Designing a minibinder against a Pseudomonas TetR family regulator

A tyrosine sits on a helix of the target, a putative TetR family transcriptional regulator from Pseudomonas, at a site that mixes nonpolar, polar and charged side chains.

Target sequence: MSGRGRPREFDRHEALVKAMLLFWDKGYDGTSLSELMGVMKIKSPSLYAAFGSKEDLFLEALELYWSTVGEEIWSELYKYERAQDSIQAVLLATARILTREDRPHGCFVTQTDLNSPLPNLRVGLKVLRCKPFEMLKNRLRLGQASREIGEHVDCESLANYYGVVQRGMAMVARDGSPRDALEKVAGHAMGNWGAVVPDPLAH

Starting minibinder, 84 residues: MSEEEKQKIVNEILDLLKEFVKKNGLEEKMSIPIKLVEVAVADKKASYKDKLSVLENVEEIAAMSGGVDSKELSKRIKEKKKEA

The predicted pose of the binder on its target:
Amino acid sequence: MSGRGRPREFDRHEALVKAMLLFWDKGYDGTSLSELMGVMKIKSPSLYAAFGSKEDLFLEALELYWSTVGEEIWSELYKYERAQDSIQAVLLATARILTREDRPHGCFVTQTDLNSPLPNLRVGLKVLRCKPFEMLKNRLRLGQASREIGEHVDCESLANYYGVVQRGMAMVARDGSPRDALEKVAGHAMGNWGAVVPDPLAH
Amino acid sequence: MSEEEKQKIVNEILDLLKEFVKKNGLEEKMSIPIKLVEVAVADKKASYKDKLSVLENVEEIAAMSGGVDSKELSKRIKEKKKEA
Repeated sequence: MSGRGRPREFDRHEALVKAMLLFWDKGYDGTSLSELMGVMKIKSPSLYAAFGSKEDLFLEALELYWSTVGEEIWSELYKYERAQDSIQAVLLATARILTREDRPHGCFVTQTDLNSPLPNLRVGLKVLRCKPFEMLKNRLRLGQASREIGEHVDCESLANYYGVVQRGMAMVARDGSPRDALEKVAGHAMGNWGAVVPDPLAH
Repeated sequence: MSEEEKQKIVNEILDLLKEFVKKNGLEEKMSIPIKLVEVAVADKKASYKDKLSVLENVEEIAAMSGGVDSKELSKRIKEKKKEA
């Protein structure tokens, strides 16, 4: 009898995933509240009660993206004993994950406009965009600590190099570059490893 | 906070992570991530913040691996970080 006006009977997580996919595809300004309510299958009162505002929903969608799609890529940093293999795995995961046909291509975080007039969005976005570089640096320093990478190597500079490559791969994935083309980019980038990370002398 | 106190906090968080891994039967799947965290925690050249960042990343991997107590792990780690 009161099936109408059932605002909190929806699965909040599933609704957030739908919102994330739509924002990822169309961006903040390109996505209307009407479109969001349509894909989330909720009405305006339920949306505001559960998420606050369109800005709050968008920030939460970015955080969900990082903790799901981002984690699919960046967890690779810690699955291999060698830093070289870990960096390669991140680049190959980038090619695989950001070109999947069942969701938008490219990276939701890096394609979001940094010039947004929304102050909280700009701060949160900057944090997310800087995380990959910090993670790469820390992983490379682990390679130094284990003596895979020579102590003279500037791990921050090297992290910047691979981070820029990964970010560029994400950009061109958005532009329509196929997975196999991006896998070749990863191969070229990893071919540089020996030039910038000389093999330590064995004793 | 002293460097000794910082190192104690980092070691305690690592112990919580290892306890979670053992309790949830994740030892084989998490063997490499745990080895890497142990290297990070022992590295005298690594800052406190960088050690915590590596711990957080590996905690997230453990949580994704299907640990049923992952919310409790995150809560206990937050408590240790607040003591710093």

Every structure and every effect on binding here comes from a computer prediction of the interface, not from measurement. Replacements are always in the binder, and each mutant is made from and compared with the incumbent, the best design so far.

Would Leu36Tyr leave the binder holding the target any differently from the starting design?

Result: Yes, far more weakly, by prediction. Leu36, on the binder's second helix, rests against target Tyr78 and Arg139. With tyrosine there, the binder cannot be placed reliably, which suggests that the bulky ring fits poorly.

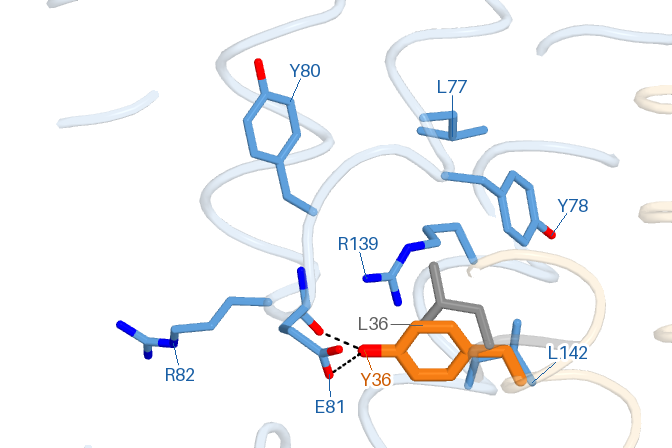
Leu36Tyr near target Tyr78, Arg139 and Leu142, with the old side chain gray, the new one orange and target residues blue. The close-ups each come from a single predicted structure, whose polar contacts are dashed; only those that persist from model to model count as bonds in the text.

True or false: Leu36Gln would boost the binder's affinity for the target.

Result: False; predicted affinity falls sharply. Glutamine leaves target Tyr78 and Arg139 for Leu142, which binder Val39 stops touching. Binder Ser53 gains a hydrogen bond to target Asn138, but that probably cannot offset putting a polar amide against a nonpolar side chain.

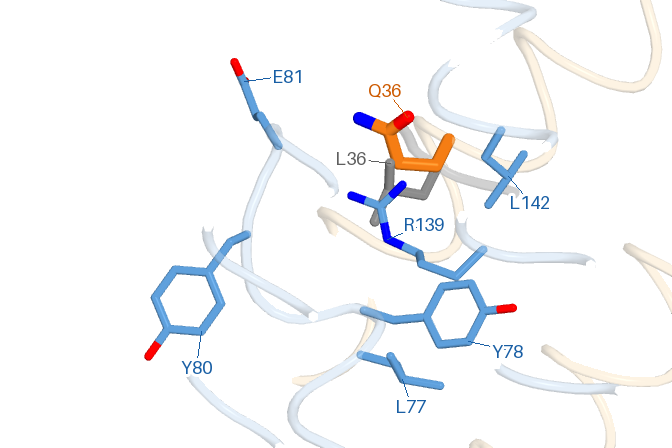
Leu36Gln with target Tyr78, Arg139 and Leu142.

If you tried Leu36Phe, what outcome for binding would you anticipate?

Result: A large predicted decline. Leucine's packing against target Tyr78 and Arg139 again gives way to an uncertain placement. Phenylalanine is nonpolar too, so size and shape appear to matter here as well as polarity.

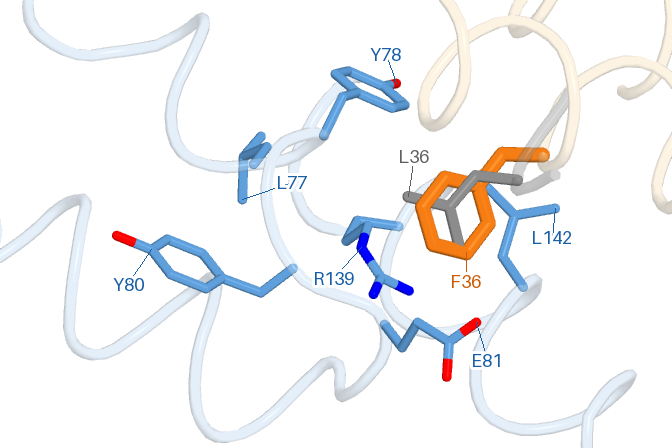
Leu36Phe beside target Tyr78, Arg139 and Leu142.

Would Val37Leu/Asn57Ser/Ile61Val change how the binder holds the target?

Result: Yes, it is predicted to bind more strongly, and this mutant becomes the incumbent. On the binder's third helix, Asn57 hydrogen bonds to target Tyr78, whereas the shorter serine bonds to target Asn138. Binder Val61 keeps isoleucine's contacts with target Ser75 and Tyr78, and binder Leu37 newly grazes target Leu142. Binder Leu36 also shifts from target Tyr78 and Arg139 onto Leu142. The binder seems to settle differently, but no single replacement can take the credit.

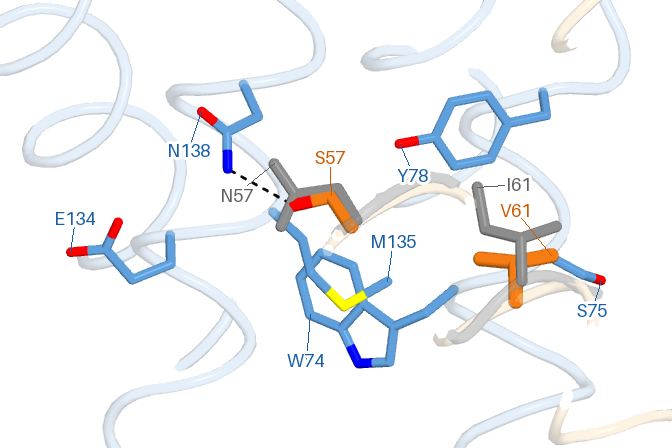
Asn57Ser/Ile61Val with target Ser75, Tyr78 and Asn138, the old binder laid onto the new pose.

True or false: Ala40Leu would raise the binder's affinity.

Result: True, predicted affinity goes up, and the replacement is carried forward. Alanine, on the binder's second helix, only brushes target Leu142 and Ala145, while leucine sits against both. The longer nonpolar side chain probably fills spare room, outweighing a lost salt bridge between binder Lys29 and target Glu71.

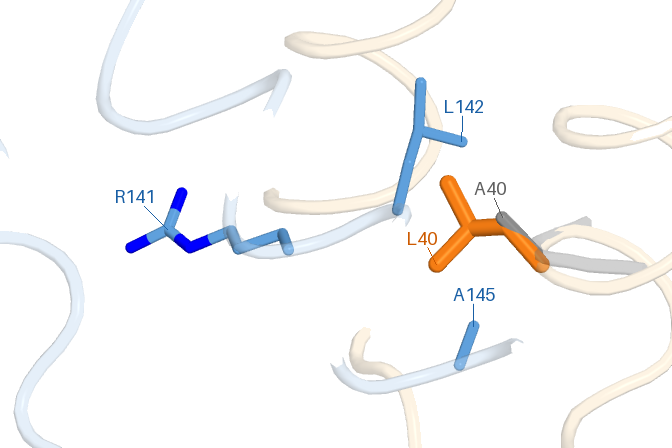
Ala40Leu with target Arg141, Leu142 and Ala145.

What would you anticipate for binding if you tried Asp43Lys/Asp50Tyr/Val61Trp?

Result: A large computed decline. Lys43, in a binder loop, bonds to the backbone of target Ala145 but nears the like charge of target Arg147. Binder Tyr50 trades aspartate's salt bridge with target Arg141 for a hydrogen bond to target Gln144. Binder Trp61 lies against target Ser75 and Tyr78, while binder Ser57 and Glu60 lose their hydrogen bonds to target Asn138 and Trp66. Poorer charge pairing and crowding could each contribute.

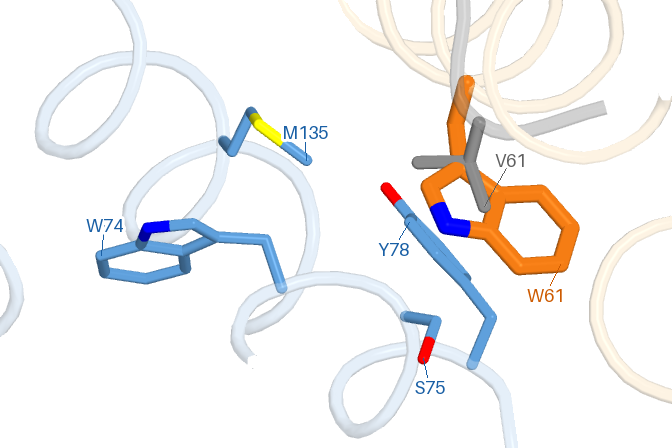
Val61Trp with target Trp74, Ser75, Tyr78 and Met135.

Would Leu36Gln, made in the present incumbent, leave binding any different?

Result: Yes, modelled binding is weaker. Glutamine keeps leucine's contact with target Leu142 and adds a hydrogen bond to the backbone of target Glu81, but binder Lys35 loses its salt bridge to that glutamate. The new bond may not repay the cost of stripping water from the amide.

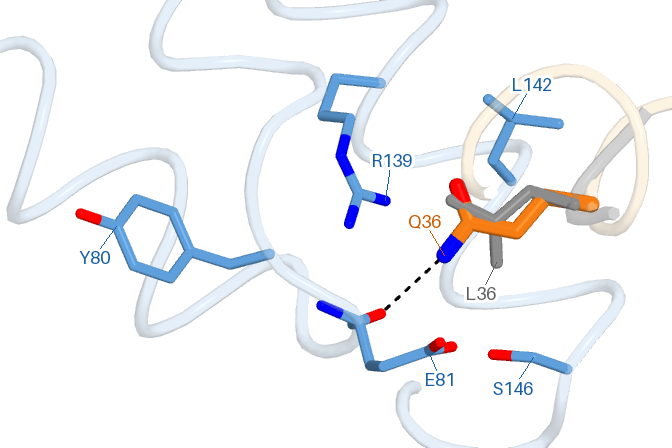
Leu36Gln with target Glu81, Arg139 and Leu142.

True or false: Leu36Val would boost affinity for the target.

Result: False; predicted affinity drops steeply. Valine still touches target Leu142, and the loss of a hydrogen bond from binder Ser65 to target Glu71 hardly explains so large a fall. Valine's shorter reach and lower preference for helices are possible causes.

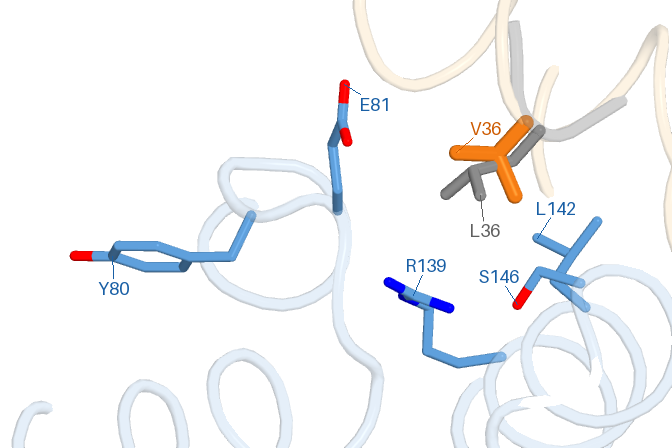
Leu36Val beside target Glu81, Arg139 and Leu142.

If you tried Pro33Leu/Ser57Glu/Val58Phe, what would you expect of binding?

Result: A predicted decline. Binder Leu33 meets target Tyr78 as proline does, and binder Glu57 keeps serine's hydrogen bond to target Asn138 while also bonding to that tyrosine. However, binder Phe58 loses valine's contact with target Tyr78, and binder Ser53 loses a backbone hydrogen bond with target Asn138. The larger side chains may disturb the fit, though their effects cannot be separated.

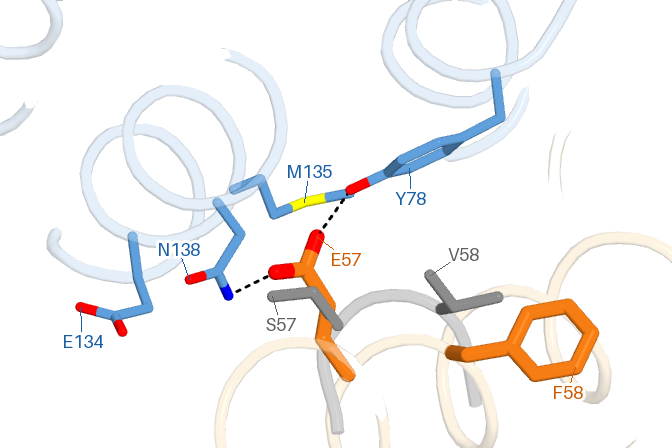
Ser57Glu/Val58Phe with target Tyr78, Met135 and Asn138.

Would the Leu37Tyr/Met64Lys mutant bind any differently from the incumbent?

Result: Yes, more weakly in the prediction. Binder position 37 only skims target Leu142 either way. Binder Met64 spans target Trp66, Ser67 and Glu71, whereas lysine keeps just Glu71, forming a salt bridge. Binder Glu60 also loses its hydrogen bond to target Trp66. The new charge pair may be a poor trade for the broader packing, although the tyrosine could share the blame.

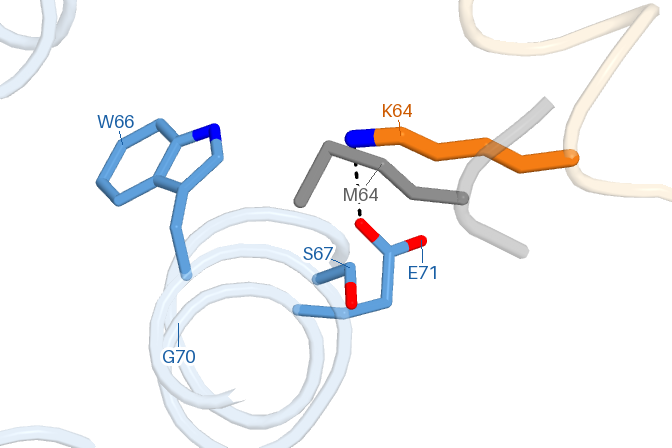
Met64Lys with target Trp66, Ser67 and Glu71.

True or false: Leu36Gln/Val58Thr/Val61Ile would increase affinity.

Result: False; computed affinity goes down. Binder Gln36 again bonds to the backbone of target Glu81. Binder Thr58 retains little of valine's contact with target Tyr78, while binder Ile61 stays on that ring and reaches target Met135. Glutamine alone already lowers predicted affinity, so the part played by the other replacements is unclear.

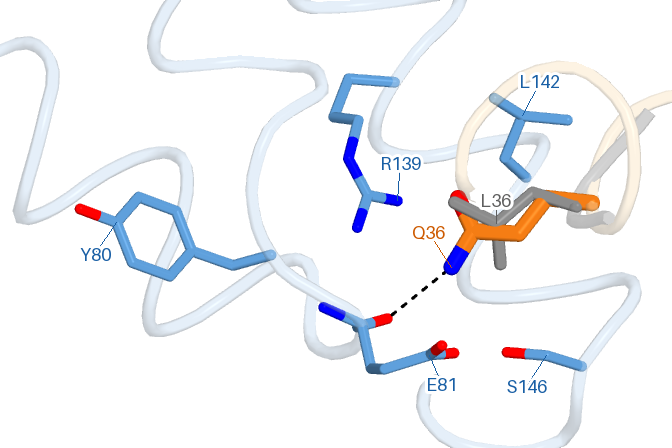
Leu36Gln near target Tyr80, Glu81 and Leu142.

What outcome for binding would you anticipate from Ile32Leu/Asp50Leu?

Result: A modelled decline. Binder Leu32 rests on target Tyr80 as isoleucine does. Binder Leu50 still touches target Arg141 but cannot form aspartate's salt bridge. Binder Lys35 also loses its bridge to target Glu81, and binder Val39 and Leu40 slip off target Ala145. Lost charge pairing is a plausible cause, though neither replacement is tested alone.

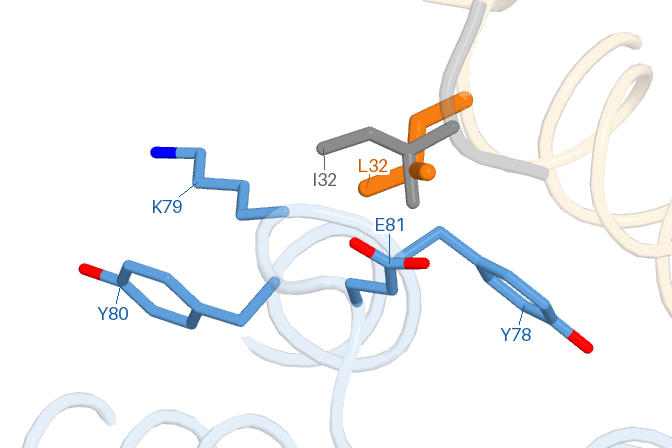
Ile32Leu with target Lys79, Tyr80 and Glu81.

Would Ile13Leu/Pro33Ala leave the binder holding the target any differently?

Result: Yes, more strongly by prediction, and this mutant becomes the incumbent. Position 13, on the binder's first helix, makes no lasting target contact before or after, and binder Ala33 meets target Tyr78 just as proline does. Binder Lys29 regains its salt bridge with target Glu71, and binder Glu60 reaches target Met135. Alanine may let the second helix settle better, but an internal effect of binder Leu13 is also possible.

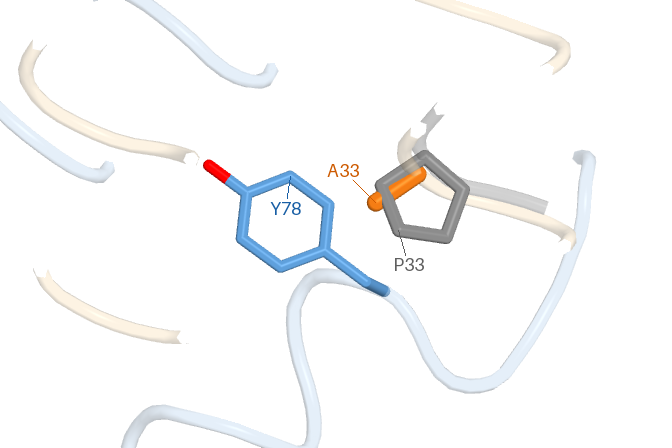
Pro33Ala beside target Tyr78.

True or false: Leu36Lys would boost the binder's affinity.

Result: False; predicted affinity falls. Lysine keeps leucine's contact with target Leu142 and adds a salt bridge and a backbone hydrogen bond with target Glu81, but it lies against the positive target Arg139. Repulsion and partial burial of a charge probably outweigh the added contacts.

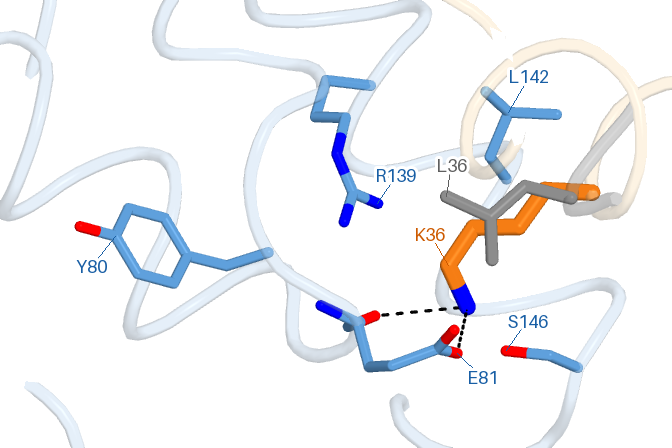
Leu36Lys with target Glu81, Arg139 and Leu142.

If you tried Met64Ile, what outcome would you anticipate?

Result: Essentially no change in predicted binding, so the incumbent stays. Isoleucine covers target Trp66, Ser67 and Glu71 as methionine does, suggesting that either nonpolar side chain can supply this packing.

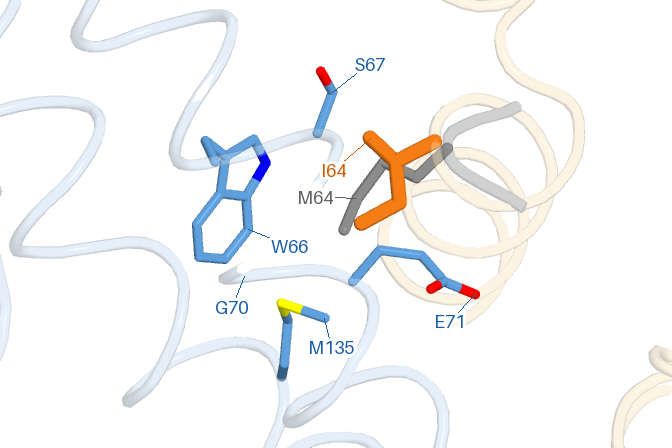
Met64Ile with target Trp66, Ser67 and Glu71.

The best design overall carries Ile13Leu/Pro33Ala/Val37Leu/Ala40Leu/Asn57Ser/Ile61Val. It is predicted to bind far better than the starting design, with a confidently modelled interface.

Final sequence: MSEEEKQKIVNELLDLLKEFVKKNGLEEKMSIAIKLLEVLVADKKASYKDKLSVLESVEEVAAMSGGVDSKELSKRIKEKKKEA

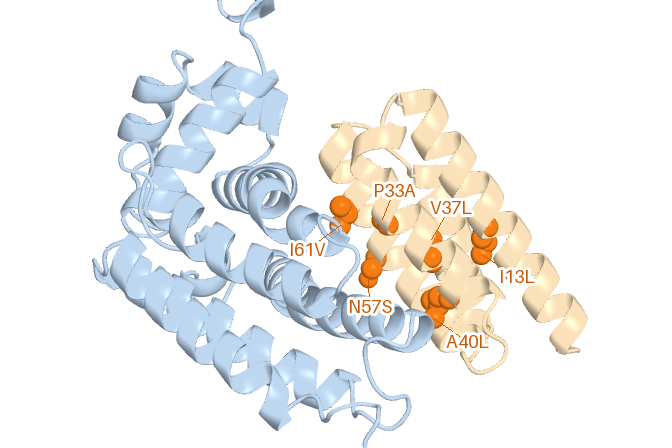
The whole final complex, with the target pale blue, the binder pale orange and side chains that differ from the start as orange spheres.

The predictions favor a binder whose second and third helices lay aliphatic side chains against target Tyr78, Leu142 and Ala145. Leucine is preferred at binder position 36 over every alternative tried, and at position 40 over alanine. Binder Ala33, Val58 and Val61 offer compact surfaces to target Tyr78, while methionine or isoleucine serves at binder position 64 beside target Trp66.

Around this packing, the favored design has small polar residues, binder Ser53 and Ser57, hydrogen bonding to target Asn138. It also pairs binder Lys29, Lys35, Lys45, Asp50 and Glu60 with target Glu71, Glu81, Glu151, Arg141 and Lys131, respectively. These polar positions, like the compact ones, are not tested singly.

The predictions argue against aromatic, polar, charged or shorter side chains at binder position 36, even when they add a hydrogen bond or salt bridge. More tentatively, since the evidence comes from combined replacements, they disfavor large rings at binder positions 58 and 61, lysine at 64 and removing the negative charge at 50.